Mutating a nanobody against a Lactococcus lactis flavodoxin domain-containing protein

Target, a flavodoxin domain-containing protein from Lactococcus lactis: MRTLIAYAGKTGNTAKCARKLAIHLNQVTLVDLNAEVVNPKDFDAVIVASPVYSHKFERSVGSFLKKYQEILQTKPFAAFVTMVEYDSFTKVIKKEIAEPLRKKAVAIANFGGEVNNSTPFN

Starting nanobody, numbered sequentially along the chain: EVQLVESGGGLVQAGGSLRLSCAASGSLSNAAAVGWYRQAPGKQRVVVASIIGRGLINYSNSVKGRFTISRDNAKNTVYLQMNSLKPEDTAVYYCWLLGFNGPVYWGQGTQVTVSS

Here is the predicted structure of the unmutated complex.
Amino acid sequence: MRTLIAYAGKTGNTAKCARKLAIHLNQVTLVDLNAEVVNPKDFDAVIVASPVYSHKFERSVGSFLKKYQEILQTKPFAAFVTMVEYDSFTKVIKKEIAEPLRKKAVAIANFGGEVNNSTPFN
Amino acid sequence: EVQLVESGGGLVQAGGSLRLSCAASGSLSNAAAVGWYRQAPGKQRVVVASIIGRGLINYSNSVKGRFTISRDNAKNTVYLQMNSLKPEDTAVYYCWLLGFNGPVYWGQGTQVTVSS
Repeated sequence: MRTLIAYAGKTGNTAKCARKLAIHLNQVTLVDLNAEVVNPKDFDAVIVASPVYSHKFERSVGSFLKKYQEILQTKPFAAFVTMVEYDSFTKVIKKEIAEPLRKKAVAIANFGGEVNNSTPFN
Repeated sequence: EVQLVESGGGLVQAGGSLRLSCAASGSLSNAAAVGWYRQAPGKQRVVVASIIGRGLINYSNSVKGRFTISRDNAKNTVYLQMNSLKPEDTAVYYCWLLGFNGPVYWGQGTQVTVSS
């Protein structure tokens, strides 16, 4: 199974979490959406990872999700965010990921920012 | 803190089967990923099988079709069913868990030995 991890941010927490996840998987392609273009059609499963600032995904991740919404609905999908405003998590996810994709996702979670409070999985 | 304890290893003849279990002290439903590594004598640890979230399953090419990873959230247990075992499968098998806050937890490992 060929898995895409599409993320944004070269040196931030999101990139570190994406790399950590990748080393635990086989046949993974890591793509920084700020640096490269990728078509999810070429993969069997897709994971996106984004920081959240001002209640939005990083622009390249948001654009990727909008552009490939139909293809992504045909594949196993997961989304991970790094955000510090934990109380806003559900609102941001509902805003940034369309309902059909959100409902089929195998995971949607906050890897945690720098700070403290509960993740949805506490 | 999550503690992981592997069991089910042992000595088996080639062509045989074993089922490994990994009991977690915390809830598996809160893990970003769970899986198995193995380390053969003199080799580096390699990924065997992984589950992301509820069910994105990933296998190494060397075990695909012979091994099956599964999880039972009610028992907080991850399994590795190993069929058609070969001498090359001889290794210490480690369970691991990636938490959503980023920590990785490891078990102590269980020895699997496949005799020809």

All structures and binding changes here are computed predictions, and none has been checked by measurement.

1. What does N58F+L98K do to the starting nanobody? Result: Predicted binding is far weaker. Originally, Asn58 in CDR2 hydrogen-bonds to target Asn26 and touches target Leu25, while Leu98 in CDR3 rests against target Leu21. The variant cannot be placed reliably on the target. Losing hydrogen bonds or putting a charge beside a leucine could each be costly, but their effects cannot be separated. The starting design remains the running best.

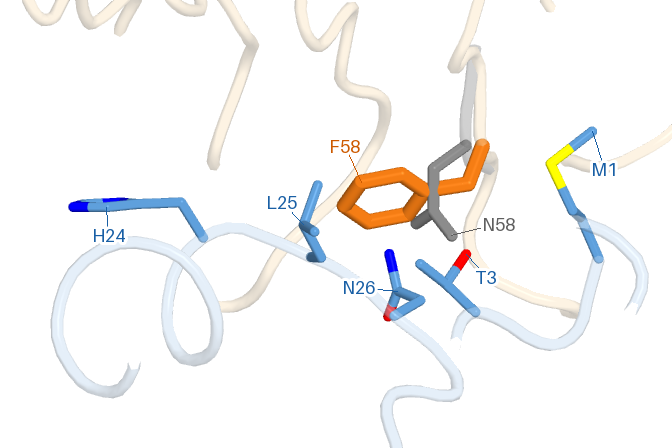
N58F laid onto the earlier design's pose near target His24, Leu25 and Asn26, with the old side chain gray, the new one orange and target residues blue. These views use one predicted model apiece and draw its polar contacts as dashes; the discussion ignores those that don't recur across predictions.

2. How does S50D, in CDR2, fare? Result: The variant is less likely to bind, by the model. Ser50 hydrogen-bonds to the backbone of target His24, whereas with Asp50 the binding pose is uncertain. A larger, negatively charged group may be hard to accommodate so close to the target backbone.

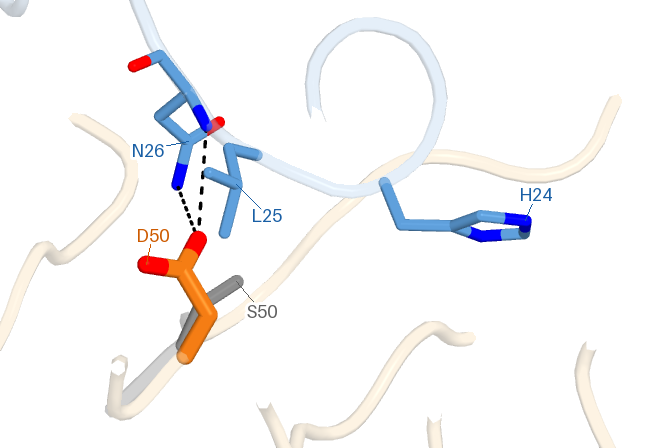
S50D beside target His24, Leu25 and Asn26.

3. What happens with V104T, in CDR3? Result: The mutation is predicted to boost binding. Val104 only grazes target His24, while Thr104 packs against it, although nanobody Leu56 loses contact with target Pro76. Threonine keeps valine's branched shape and adds a hydroxyl, which plausibly suits a polar histidine. V104T enters the running best.

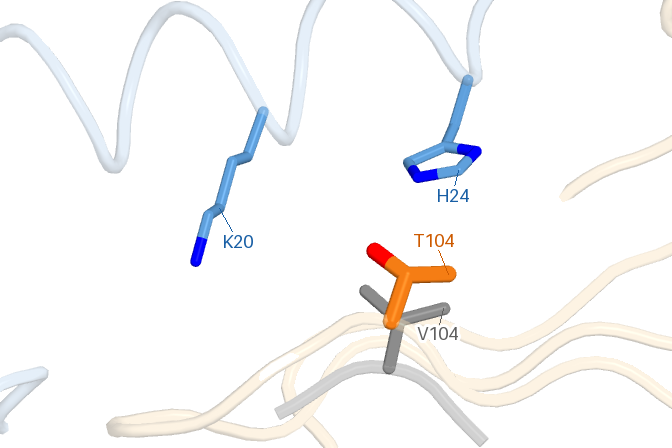
V104T with target Lys20 and His24.

4. What is the effect of L56V, in CDR2? Result: Predicted affinity is much lower. Leu56 lies against target Ala45, Ile47 and Val106, while the shorter valine only brushes Ala45, Pro76 and Val106. New contacts elsewhere, including a backbone hydrogen bond from nanobody Asn101 to target Phe111, do not compensate. This hydrophobic patch appears to need leucine's reach.

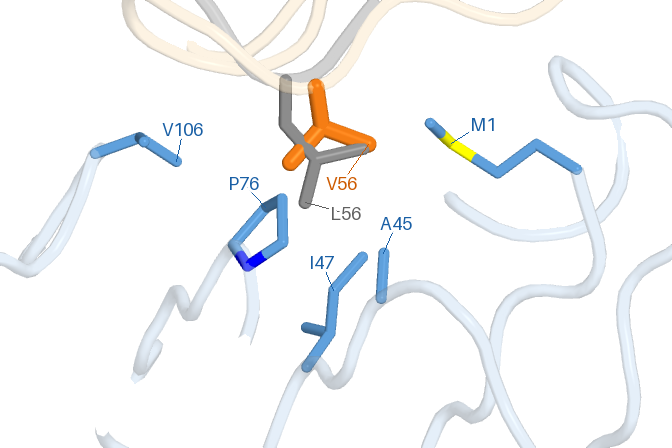
L56V among target Met1, Ala45, Ile47, Pro76 and Val106.

5. How does the model respond to R54W, also in CDR2? Result: It predicts weaker binding. Arg54 hydrogen-bonds to the backbone of target Ala105, pairs backbone to backbone with Val106 and touches Phe121. Trp54 instead hydrogen-bonds to target Ser118 and leans on Ser118 and Thr119. The original backbone bonds seem to be worth more than these replacements.

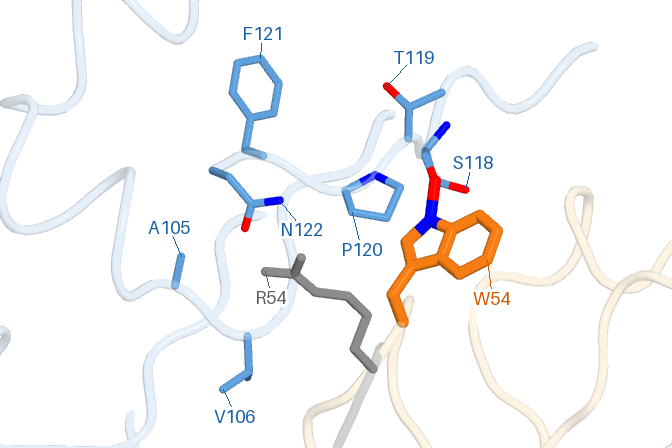
R54W with target Ala105, Val106 and the stretch from Ser118 to Asn122.

6. What does S29L change in CDR1? Result: Predicted affinity is about the same. Neither serine nor leucine holds a lasting contact with the target here, so the added hydrophobic surface apparently has no partner. Nanobody Ile52 gains a contact with target Leu21, but the mutation is not kept.

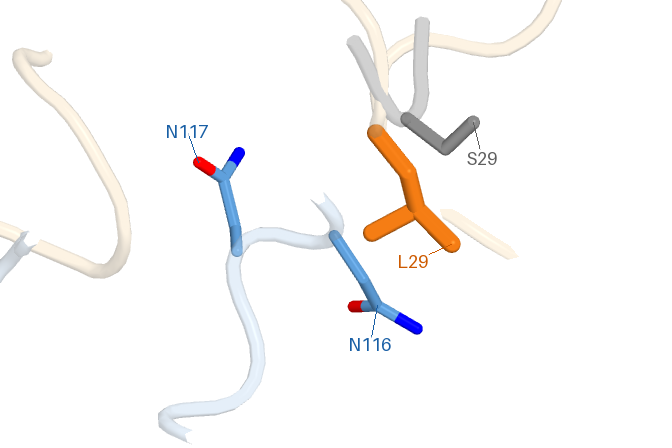
S29L near target Asn116 and Asn117.

7. What about R54I+G55A, two neighbors in CDR2? Result: The pair is predicted to diminish binding. Ile54 and Ala55 both pack against target Val106, which Gly55 hardly reached, and nanobody Ile52 meets target Ile47. However, the hydrogen bonds from position 54 to target Ala105 and Val106 disappear. Their loss would fit the R54W result, though Ala55 may also contribute.

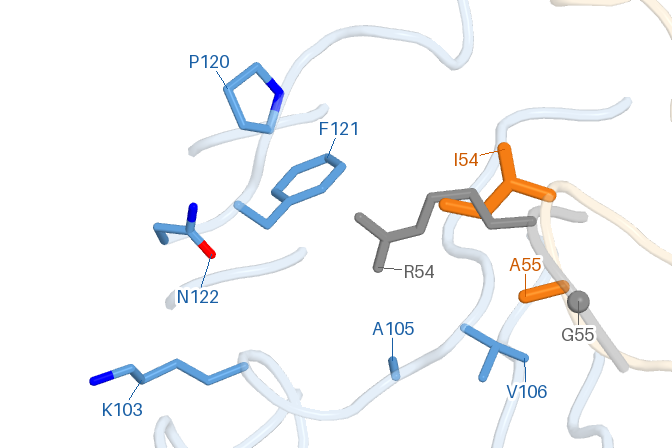
R54I+G55A with target residues including Ala105, Val106 and Phe121.

8. How does W96N, in CDR3, compare with the running best? Result: Predicted binding is weaker. Trp96 packs against target His24, and Asn96 keeps a contact there while adding a hydrogen bond. Nanobody Ala33 and Ser50 also close in on His24, but Val47 loses target Asn26 and Leu56 loses target Val106. A broad aromatic face probably supports the histidine better than a small amide does.

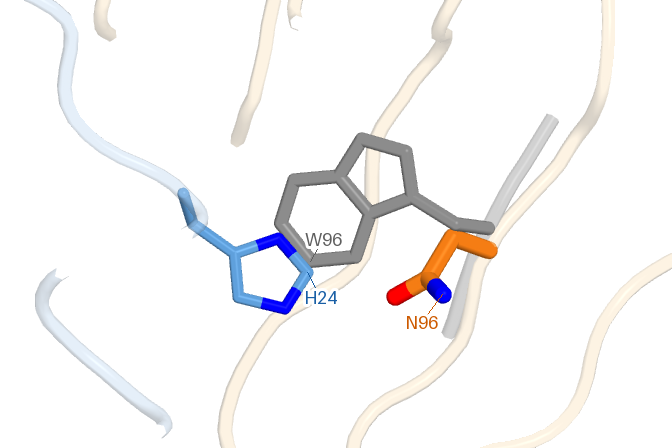
W96N beside target His24.

9. What follows from F100L, in CDR3? Result: Predicted affinity is higher. Leu100 touches the same target residues as Phe100, namely Phe80, Ala109 and Phe111. Meanwhile, nanobody Ile52 gains target Ile47, and Leu56 regains target Pro76. The smaller, more flexible side chain may let CDR2 settle more closely onto the hydrophobic surface. F100L joins V104T in the running best.

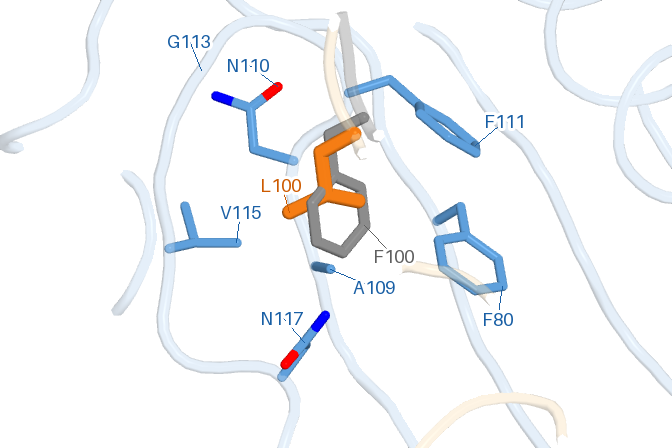
F100L with target residues including Phe80, Ala109 and Phe111.

10. What does I57S+G102F do across CDR2 and CDR3? Result: By the model, this variant is less likely to bind. Position 57 scarcely meets target Met1 with either side chain. Phe102 retains glycine's backbone hydrogen bond to target Lys20 and adds packing on Cys17 and Lys20. The pose shifts, however, breaking hydrogen bonds from nanobody Tyr37 to target Ile23 and from Thr104 to target His24. Nanobody Leu100 also leaves target Ala109.

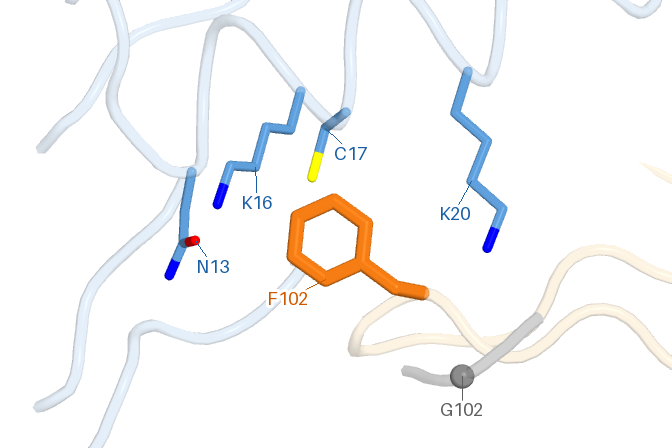
G102F with target Asn13, Lys16, Cys17 and Lys20.

11. And G102F by itself? Result: It is predicted to diminish binding. The ring reaches target Cys17, Lys20 and Phe111, and the backbone bond to Lys20 survives. Yet nanobody Leu100 again loses target Ala109, and Thr104 comes away from target His24. In this loop, the ring seems to fit only at its neighbors' expense, even without I57S.

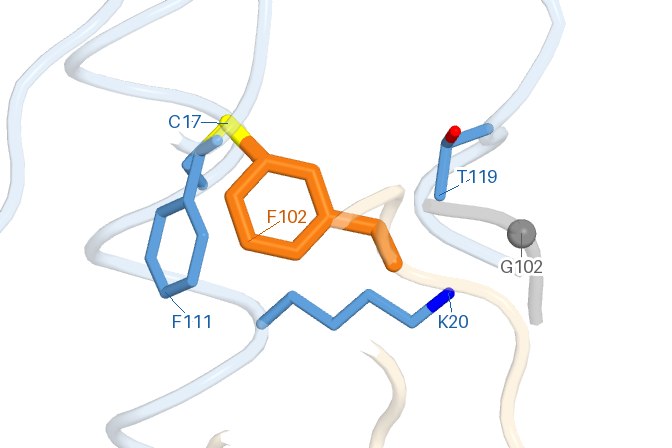
G102F with target Cys17, Lys20, Phe111 and Thr119, the old binder laid onto the new pose.

12. What happens with G102F+P103A? Result: Predicted binding is stronger. Phe102 now nestles among target Asn13, Lys16, Cys17, Phe111 and Gly112, keeping the backbone bond to Lys20. Nanobody Thr104 still loses target His24, but Leu100 holds on to target Ala109. Position 103 has no lasting target contact as proline or alanine. Since G102F alone does worse, P103A makes the difference in this pairing, perhaps by freeing the loop to seat the ring. Both mutations enter the running best.

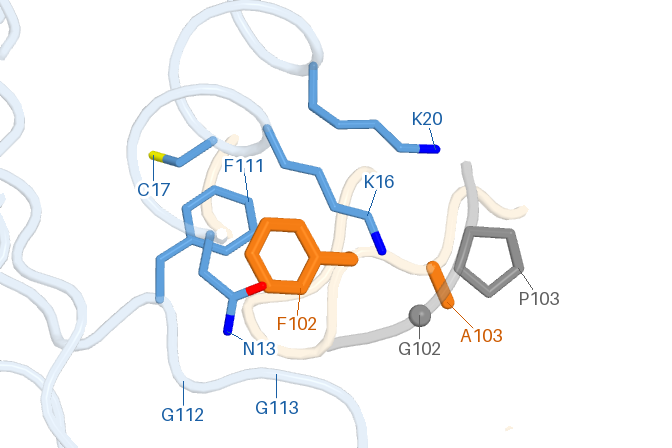
G102F+P103A with target residues including Asn13, Lys16, Cys17, Lys20 and Phe111.

13. What is the effect of S29N, in CDR1? Result: Predicted binding is essentially unchanged. Serine and asparagine alike only skim target Pro120. As with leucine earlier, the position seems too peripheral to matter, and Ser29 stays.

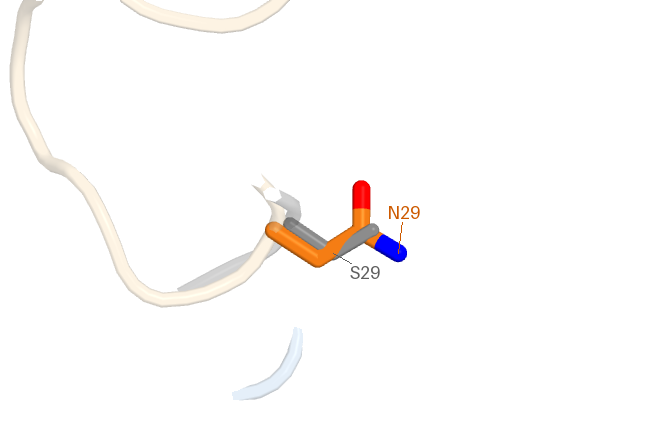
S29N, with no target residue close enough to be drawn.

14. How does G55V fare in CDR2? Result: The variant is far less likely to bind, by the model. Gly55 lightly touches target Val106, and with valine no dependable pose emerges, so contacts cannot explain the drop. A branched side chain may crowd the target or distort the loop between nanobody Arg54 and Leu56.

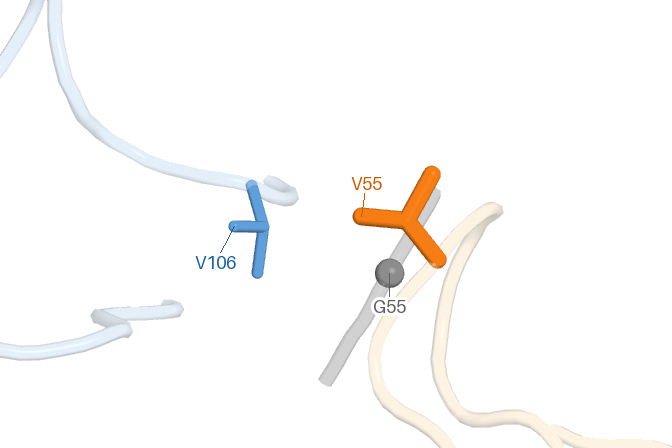
G55V beside target Val106.

15. What does F102E do in CDR3? Result: Predicted affinity stays about level. Glu102 gives up the ring's packing on target Asn13 and Lys16, but forms salt bridges with Lys16 and Lys20 and a hydrogen bond to the Gly113 backbone. It still touches target Cys17, Phe111 and Gly112 and keeps the backbone bond to Lys20. Charge pairing appears to be an even trade for aromatic packing. The running best retains Phe102.

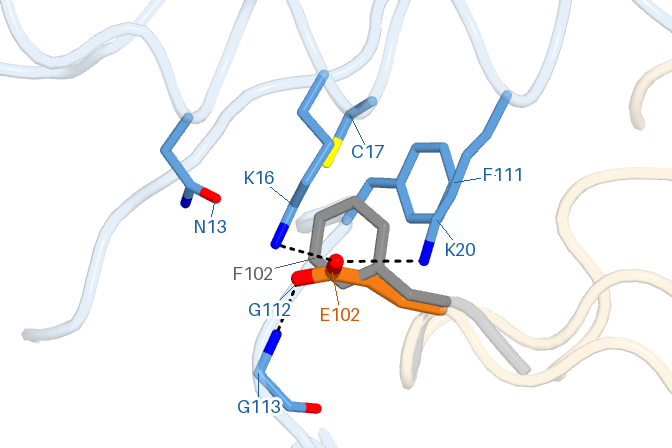
F102E with target residues including Lys16, Cys17, Lys20, Phe111 and Gly113.

16. What about A32L+F102S, in CDR1 and CDR3? Result: The pair is predicted to diminish binding sharply. Ala32 sits against target Phe80 and Phe111, whereas Leu32 contacts Leu21 and Phe111. Nanobody Ile52 and Leu100 also lose target Phe80, and Ile52 trades target Ile47 for Leu21. Ser102 keeps only the backbone bond to target Lys20. Crowding at 32 and lost packing at 102 are both plausible causes, and neither is tested alone.

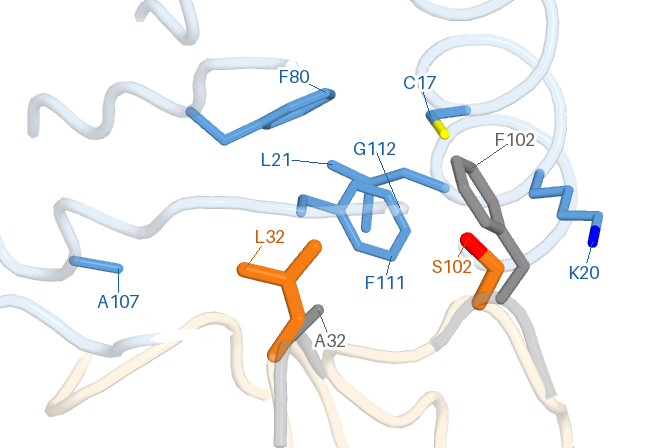
A32L+F102S with target residues including Cys17, Lys20, Leu21, Phe80 and Phe111.

17. What does S50A change in CDR2? Result: Predicted binding is about the same. Ala50 lacks serine's hydrogen bond to the target His24 backbone and only grazes His24 and Leu25, while nanobody Leu100 picks up target Ser118. That bond therefore seems dispensable, suggesting that S50D suffers from its charge or size. Ser50 is retained.

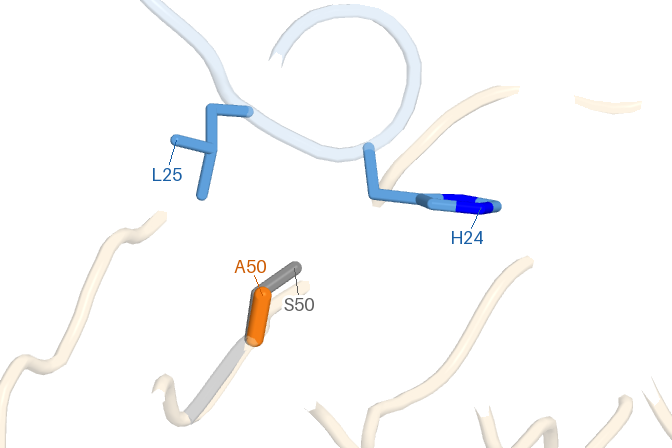
S50A beside target His24 and Leu25.

The overall best is variant 12, which carries F100L+G102F+P103A+V104T. Its predicted binding is far stronger than that of the starting nanobody, and its interface is modelled with confidence.

Final nanobody: EVQLVESGGGLVQAGGSLRLSCAASGSLSNAAAVGWYRQAPGKQRVVVASIIGRGLINYSNSVKGRFTISRDNAKNTVYLQMNSLKPEDTAVYYCWLLGLNFATYWGQGTQVTVSS

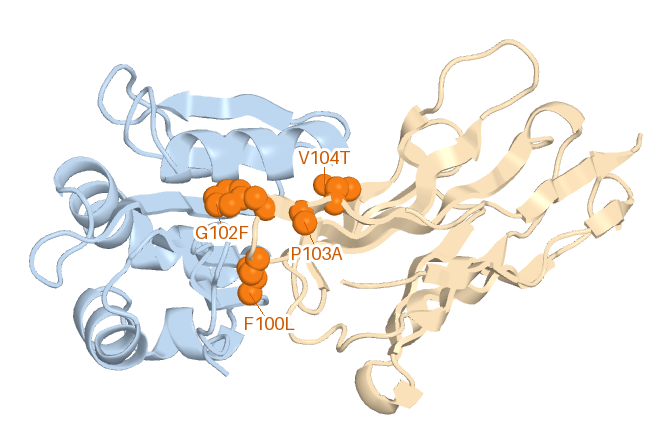
The final complex, with the target pale blue, the nanobody pale orange and the side chains that differ from the start as orange spheres.

What does this target want from a binder? The predictions favor well-fitted hydrophobic side chains on its nonpolar surface. Nanobody Leu100 and the small Ala32 meet target Phe80 and Phe111, Ile52 lies on target Leu25, Ile47 and Phe80, and Leu98 reaches target Leu21. Position 56 needs leucine's length to cover target Ala45, Ile47 and Pro76.

Around target His24, the model prefers aromatic Trp96 and a small, neutral residue at 50, with framework Tyr37 supplying hydrogen bonds. Thr104 is favored over valine, although its His24 contact does not last into the final design. Nanobody Arg54 and Asn58 hydrogen-bond to the target backbone at Ala105, Val106 and Asn26. Beside target Lys16, Cys17 and Lys20, position 102 does equally well with phenylalanine or glutamate when alanine follows at 103.

The predictions argue against aspartate at 50, valine at 55 or 56, tryptophan at 54, asparagine at 96, and Phe102 next to Pro103. They also disfavor N58F+L98K, R54I+G55A and A32L+F102S as pairs, and show nothing gained from either mutation at position 29.